# Mutating a minibinder against a bacterial cyclase

The target was a cyclase from Gammaproteobacteria.

Target sequence, possibly one domain of the protein: MPVVEHEAEIAASPQEVFALIDRVETFADYSDAIDTIVRLDDSRYRWRVRVAGVPLSFDVEITEFTPSERFAWRSVTGVPNHGSYRLTPIEGGTHIHLTLEYSLNNHPMEKAVHQAAKPLLRKLSRDIIDKVEAQLKAQRTGPP

Starting minibinder: MKKLTKKEKEKKQMKVIKEFLKELESQFEKLEKKGSAGNDIMYWTLFTIFIQALGYEFEKIEKQ

Backbone model:
């Protein structure tokens, strides 16, 4: 069962960081990879996204919601996954601990994906970390 | 109805990974231009969407 973890420090209060998570429907405004996010009920959302020209849809259920501390979800439809954000106040901002666990429905396919794509996924994680660190530096110097 | 060999499926999966990596990088660049205090959350959100998309495409390839 693959697990991806990330930790970062953000120059914003836990309340400010959590406010973004609390407005999940507005995420479509931040990226054209997200077409729509529609609330289905008190805890579930339908995401419609487009990655490299490929449209897909999946439903997500919020499983933990502790304001300014924790946020957790699981996929209801689509590829099985679950993840969490944990926010901890620190000097000058927030420490974030992010996790994502995913499991493909077909165990033989999961193993084949892991073996064939593992070096590329590891490279991807490293590239994302580098870009996130650059973005955090830019945020600390201020917006335009 | 043409069935793919294991080797052909792996080749398609690697191509999908390359294409999706390019798209993810493009999305990160667009987020940078917007400049938001919550960008780290959005980068992780996009990464999660990327994982969903990979799994979706891999499942389709496995059914071929």
């Amino acid at each position: 069962m693959p697990v991806v973890e990330h930790e970062a420090e953000i120059a914003a209060s836990p309340q400010e960081v959590f406010a973004l998570i609390d407005r999940v429907e507005t995420f479509a405004d931040y990226s054209d990879a997200i077409d729509t996010i529609v609330r289905l009920d008190d805890s579930r959302y339908r995401w419609r996204v487009r990655v490299a020209g490929v449209p897909l849809s999946f439903d997500v259920e919020i499983t933990e919601f502790t304001p300014s501390e924790r946020f957790a979800w699981r996929s209801v439809t689509g590829v099985p996954n679950h993840g969490s954000y944990r926010l901890t106040p620190i000097e000058g901002g927030t420490h974030i601990h992010l996790t994502l666990e995913y499991s493909l429905n077909n165990h033989p396919m999961e193993k084949a994906v892991h073996q064939a794509a593992k070096p590329l996924l590891r490279k991807l994680s490293r590239d994302i970390i580098d870009k996130v660190e650059a973005q955090l530096k830019a945020q600390r110097t201020g917006p335009p | 109805m043409k069935k793919l060999t294991k080797k052909e499926k792996e080749k398609k999966q690697m191509k999908v990974i390359k294409e999706f990596l390019k798209e993810l990088e493009s999305q990160f660049e667009k987020l940078e231009k917007k400049g938001s205090a919550g960008n780290d959350i959005m980068y992780w959100t996009l990464f999660t969407i990327f994982i969903q998309a990979l799994g979706y495409e891999f499942e389709k390839i496995e059914k071929q």

Every structure and effect described here came from a computer prediction, and none was measured.

1. Judged against the starting design, the A37P+W44H variant's predicted hold on the target was firmer, and it became the running best. In the binder's second helix, Trp44 had lain against target strand residues Val4, Glu5, His6, Leu98 and Leu100. The smaller histidine kept the leucines and met Trp73 and Tyr85, perhaps fitting more easily. Loop residue 37 only grazed target Ile10 either way, while binder Gln13 and Glu62 gained hydrogen bonds to target His107. Neither mutation was tested alone.

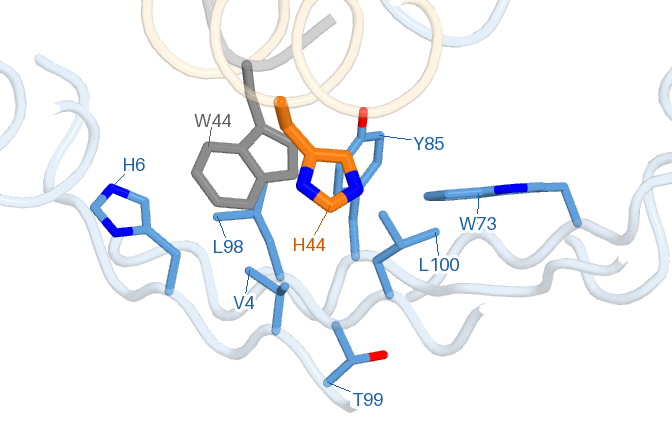
W44H near target His6, Trp73, Tyr85, Leu98 and Leu100, with the old side chain in gray, the new one in orange and target residues in blue. Dashes in these pictures mark polar contacts in a single prediction; some don't hold up in repeat predictions, and the text doesn't count them.

2. With E19M+E25D, predicted binding stayed about where it was, and the pair was not kept. In the binder's first helix, residue 19 still touched target Ala52 and residue 25 still touched target Leu120, suggesting that neither contact specifically needed glutamate.

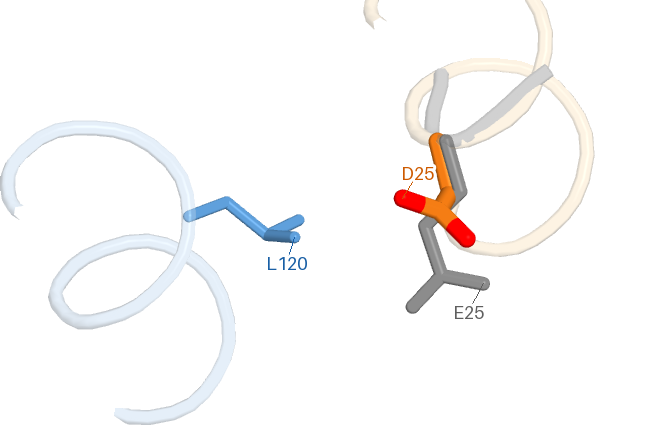
E25D beside target Leu120.

3. Y43I+L46Y destabilized the modelled complex. In the second helix, Ile43 preserved the tyrosine's contacts with target Leu124 and Ile128, and Tyr46 only skimmed target Ser31. Elsewhere, binder Leu31 lost target Tyr30 and binder His44 lost target Trp73, so the new shapes may have shifted how the binder sat.

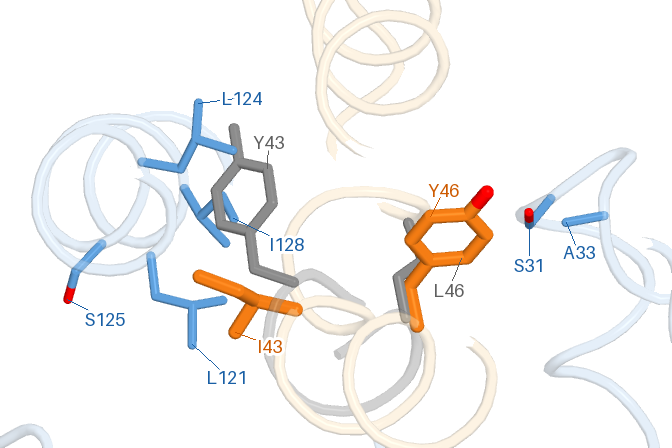
Y43I+L46Y with target Ser31, Ala33, Leu124 and Ile128.

4. Compared with the running best, the F20I+L46G variant's computed hold was far looser. Phe20, in the first helix, had spanned target Val51, Ala52 and Val54, whereas isoleucine reached only Val51. Gly46 gave up the leucine's faint contact with target Ser31 and Ala33. Reduced hydrophobic coverage and a helix made more flexible by glycine were both plausible causes.

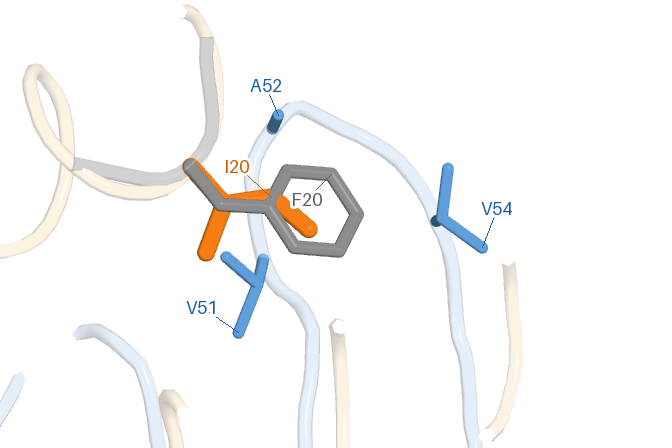
F20I beside target Val51, Ala52 and Val54.

5. With L24K+F58D, predicted binding went down sharply. Leu24 in the first helix had rested on target Leu120, and Phe58 in the second on target Leu104, Met109 and Val113. The variant could not be placed reliably on the target, leaving its new contacts unknown. Putting charges against nonpolar surfaces usually costs favorable interactions with water, which may explain the drop.

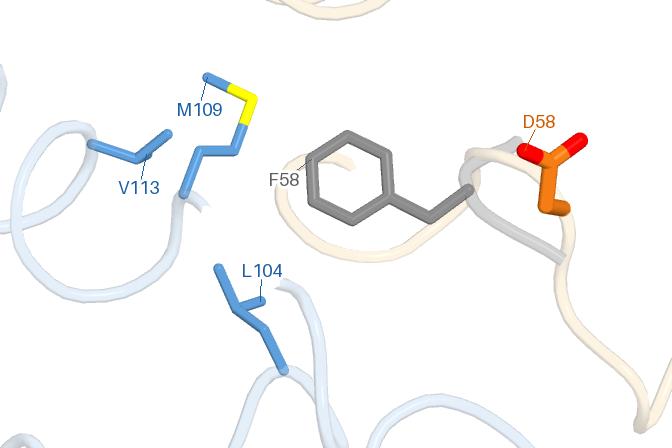
F58D with target Leu104, Met109 and Val113.

6. The outcome of F28W+G35W was a less stable predicted complex. Phe28, in the first helix, had contacted target Leu120, Leu121 and Leu124. Tryptophan kept Leu124 but traded the others for Ile128 and a hydrogen bond to Asp127. In the binder's loop, Trp35 reached target Lys131, where glycine had had no lasting partner. The additions apparently failed to repay the lost leucine contacts or loop flexibility.

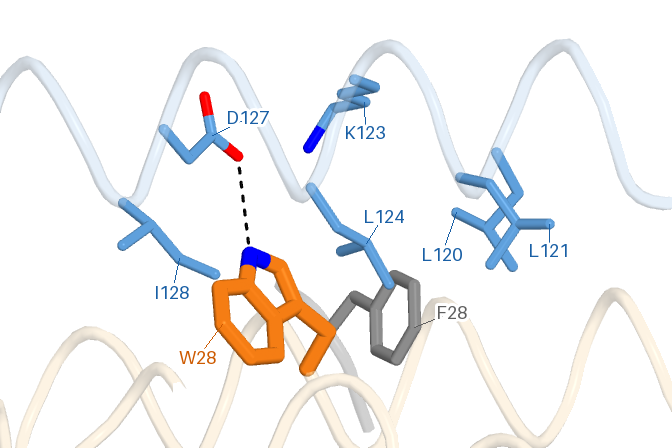
F28W among target Leu120, Leu121, Leu124, Asp127 and Ile128.

7. The Q13M+F28W+I49V variant's modelled grip was looser than that of the running best. Met13, in the first helix, touched target His107 but lacked the glutamine's hydrogen bond to it, and Trp28 again lost target Leu120 and Leu121. In the second helix, Val49 retained the isoleucine's contacts with target Ile34, Trp47 and Val49. The repeated loss cast suspicion on Trp28, without isolating it.

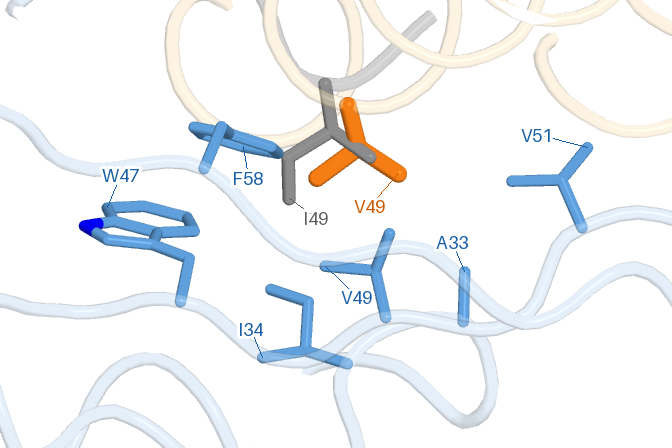
I49V near target Ile34, Trp47 and Val49.

8. With H44F+E62N, computed binding stayed roughly level, and the running best stood. Phe44 shared the histidine's contacts with target Tyr85, Leu98 and Leu100, exchanging Trp73 for Val4 and Thr99. Near the binder's C-terminus, Asn62 lost the hydrogen bond to target His107, as did binder Gln13. Either those bonds mattered little or the phenylalanine made up for them.

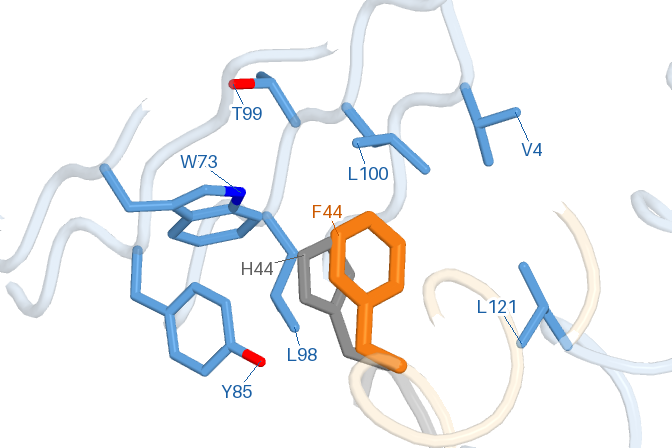
H44F among target Val4, Trp73, Tyr85, Leu98, Thr99 and Leu100.

9. G38L+Y43K stabilized the predicted complex, and both mutations were carried forward. At the start of the second helix, Gly38 had hardly reached target Leu20, while leucine settled against both Leu20 and Tyr30. Lys43 kept the tyrosine's contact with target Leu124, lost Ile128 and formed a salt bridge with Asp127. The gain could have come from hydrophobic burial, charge pairing or both.

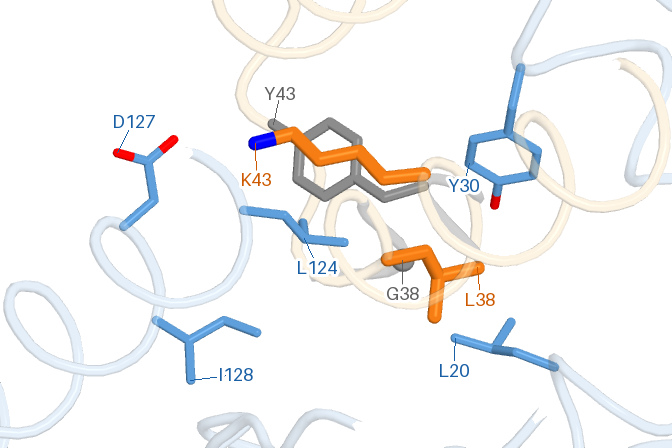
G38L+Y43K with target Leu20, Tyr30, Leu124, Asp127 and Ile128.

10. Against the new running best, the E10M+M14E+M42G variant's predicted hold was weaker. Positions 10 and 14 in the first helix still touched target Met109. In the second helix, however, Gly42 left behind the methionine's contacts with target Phe27 and Tyr30, and neighboring binder Ile41 lost Phe27 too. Stripping cover from these aromatic rings seemed the likeliest cause.

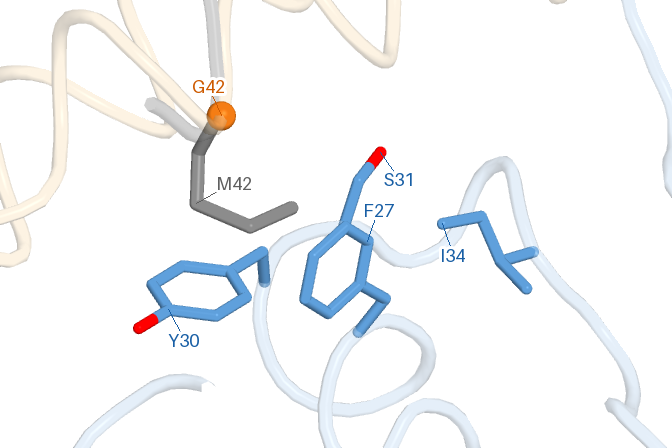
M42G beside target Phe27 and Tyr30.

11. With K43M+H44W, modelled binding went down. Met43 stayed against target Leu124 but could not form the salt bridge to Asp127. Trp44 spread to target Val4, Glu5 and Leu121, yet lost Trp73 and the hydrogen bond that histidine now made to the Thr99 backbone. Binder Thr45 also lost its hydrogen bond to target Tyr85. Extra nonpolar bulk seemed a poor substitute for these polar links.

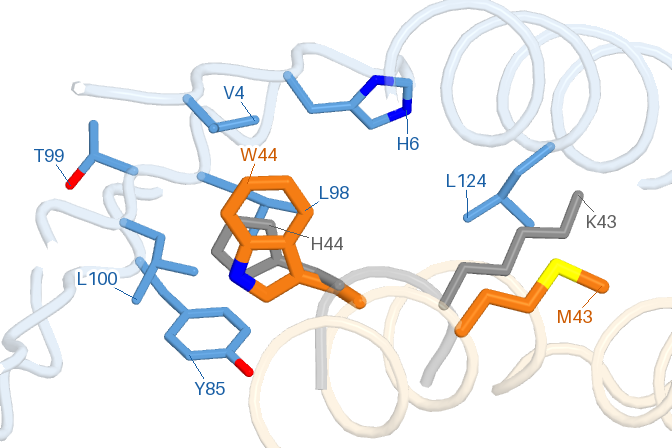
K43M+H44W with target Val4, His6, Tyr85, Thr99 and Leu124.

12. I41L+L54W+G55F, all in the second helix, destabilized the computed complex. Leu41 kept target Ile21 and Tyr85 but lost Phe27 and Ile96, hinting that isoleucine's branching suited this pocket. Trp54 met target Val113 just as leucine had. Phe55 lay against target Val79, Leu104 and Asn105, a patch glycine had scarcely reached, but that did not rescue the variant.

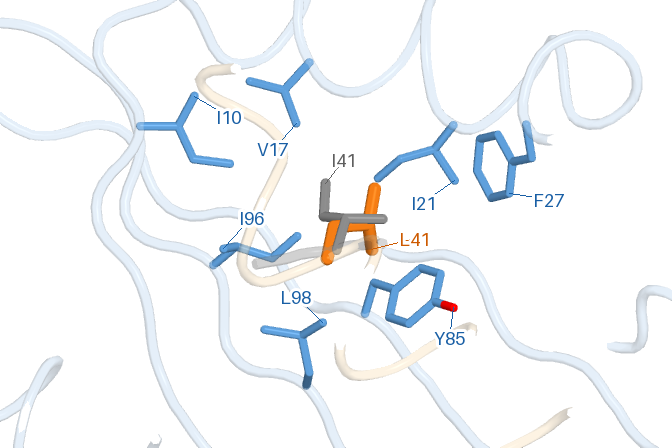
I41L among target Ile21, Phe27, Tyr85 and Ile96.

13. The E23D+A53G+E57I variant's predicted hold was firmer, making it the running best. In the first helix, Glu23 had touched target Val51 and Ala52; the shorter aspartate left Val51 and hydrogen-bonded to the Ala52 backbone. In the second helix, Gly53 had only faint contact with target Val51 and Leu56, and Ile57 with target Val54, where their predecessors had sat closer. Binder Phe50 gained target Val113. The new bond or a small resettling may have helped, but the contacts did not fully explain the gain.

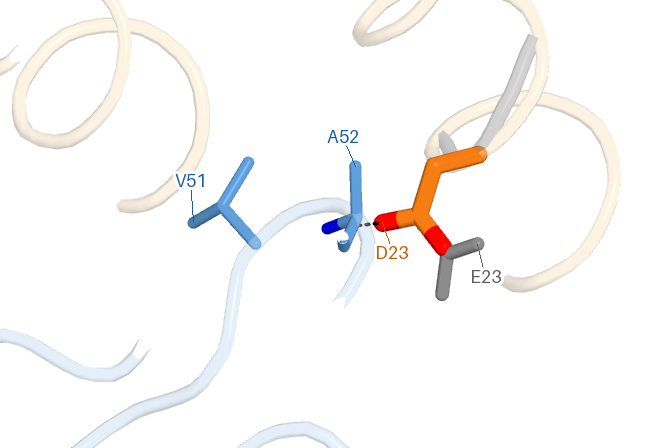
E23D beside target Val51 and Ala52.

14. With Q13K+D40S, expected binding essentially stayed put, and neither mutation was kept. Lys13 retained target Met109 but lost the hydrogen bond to His107. Early in the second helix, Asp40 had rested on target Ala8, whereas serine only brushed His6, Ala8 and Leu98. The lost contacts appeared dispensable here, or were offset by others, such as a new hydrogen bond from binder His44 to target His6.

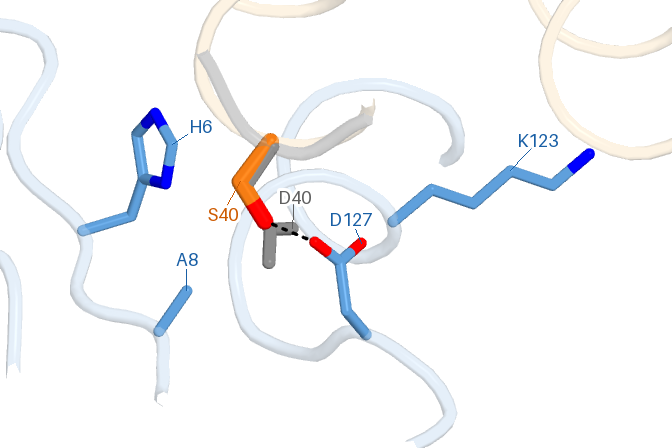
D40S with target His6, Ala8, Lys123 and Asp127.

15. The outcome of Q13S+I51V was a less stable modelled complex. Ser13 lost target His107, and Val51 in the second helix kept target Tyr102 but no longer reached Val79. Because the previous variant had tolerated losing the same His107 bond, the shorter side chain at position 51 was the stronger suspect.

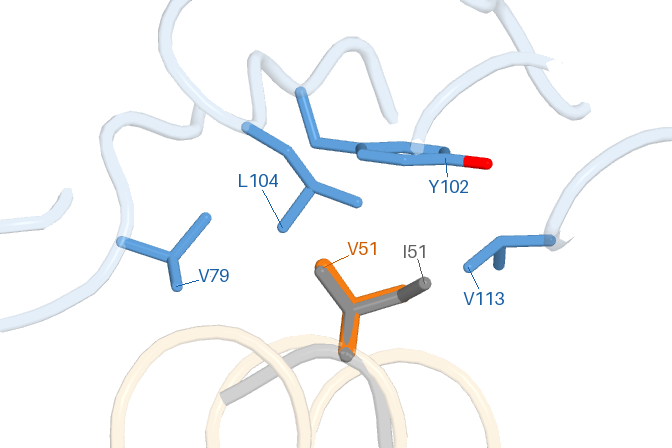
I51V near target Val79 and Tyr102.

16. Judged against the running best, the F20N+L24V variant's predicted hold was far looser. Polar Asn20 made only glancing contact with target Val51 and Ala52 and lost Val54, while binder Asp23 lost its bond to the target's Ala52 backbone. Val24 still touched target Leu120, as leucine had. As in variant 4, a large drop accompanied removal of the Phe20 ring, suggesting that it served as an anchor.

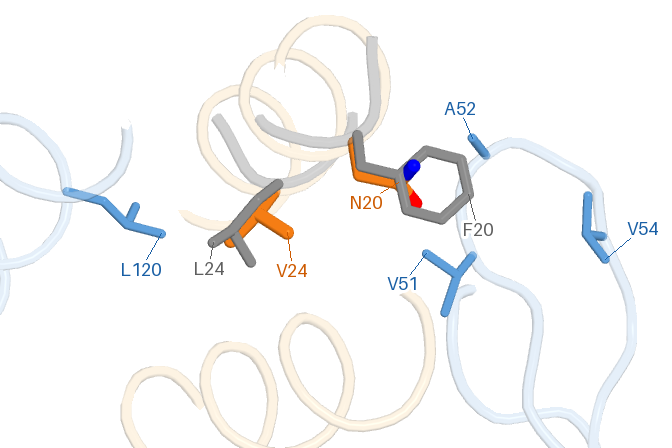
F20N+L24V with target Val51, Ala52, Val54 and Leu120.

The best design overall was variant 13, which carried E23D+A37P+G38L+Y43K+W44H+A53G+E57I. It was predicted to bind far better than the starting design, and its interface was modelled with confidence.

Final minibinder: MKKLTKKEKEKKQMKVIKEFLKDLESQFEKLEKKGSPLNDIMKHTLFTIFIQGLGYIFEKIEKQ

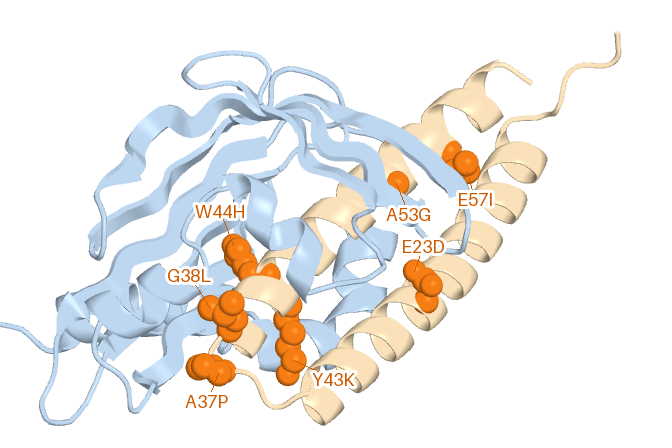
The whole final complex, with the target in pale blue, the binder in pale orange and side chains that differ from the start as orange spheres.

For this target, the predictions favored a largely hydrophobic interface with closely fitted side chains, although mutations always came in groups, so each position's role remains an inference. On the binder's first helix, that meant an aromatic Phe20 over target Val51, Ala52 and Val54, with nonpolar Leu24 and Phe28 against target Leu120. On the second, it meant Leu38, Ile41 and Met42 around target Leu20, Phe27 and Tyr30, Ile51 against target Val79 and Tyr102, and Phe58 against target Met109 and Val113.

The favored polar residues were binder Asp23 and His44, bonded to the target backbone at Ala52 and Thr99 respectively, though phenylalanine was tolerated at position 44. Binder Lys43 also belonged to a favored pair, but its salt bridge to target Asp127 was absent from the final model. The predictions went against variants that removed the ring at binder position 20, put charges at 24 and 58, trimmed 42 or 51, replaced Leu46, or placed tryptophan at 28 or 44.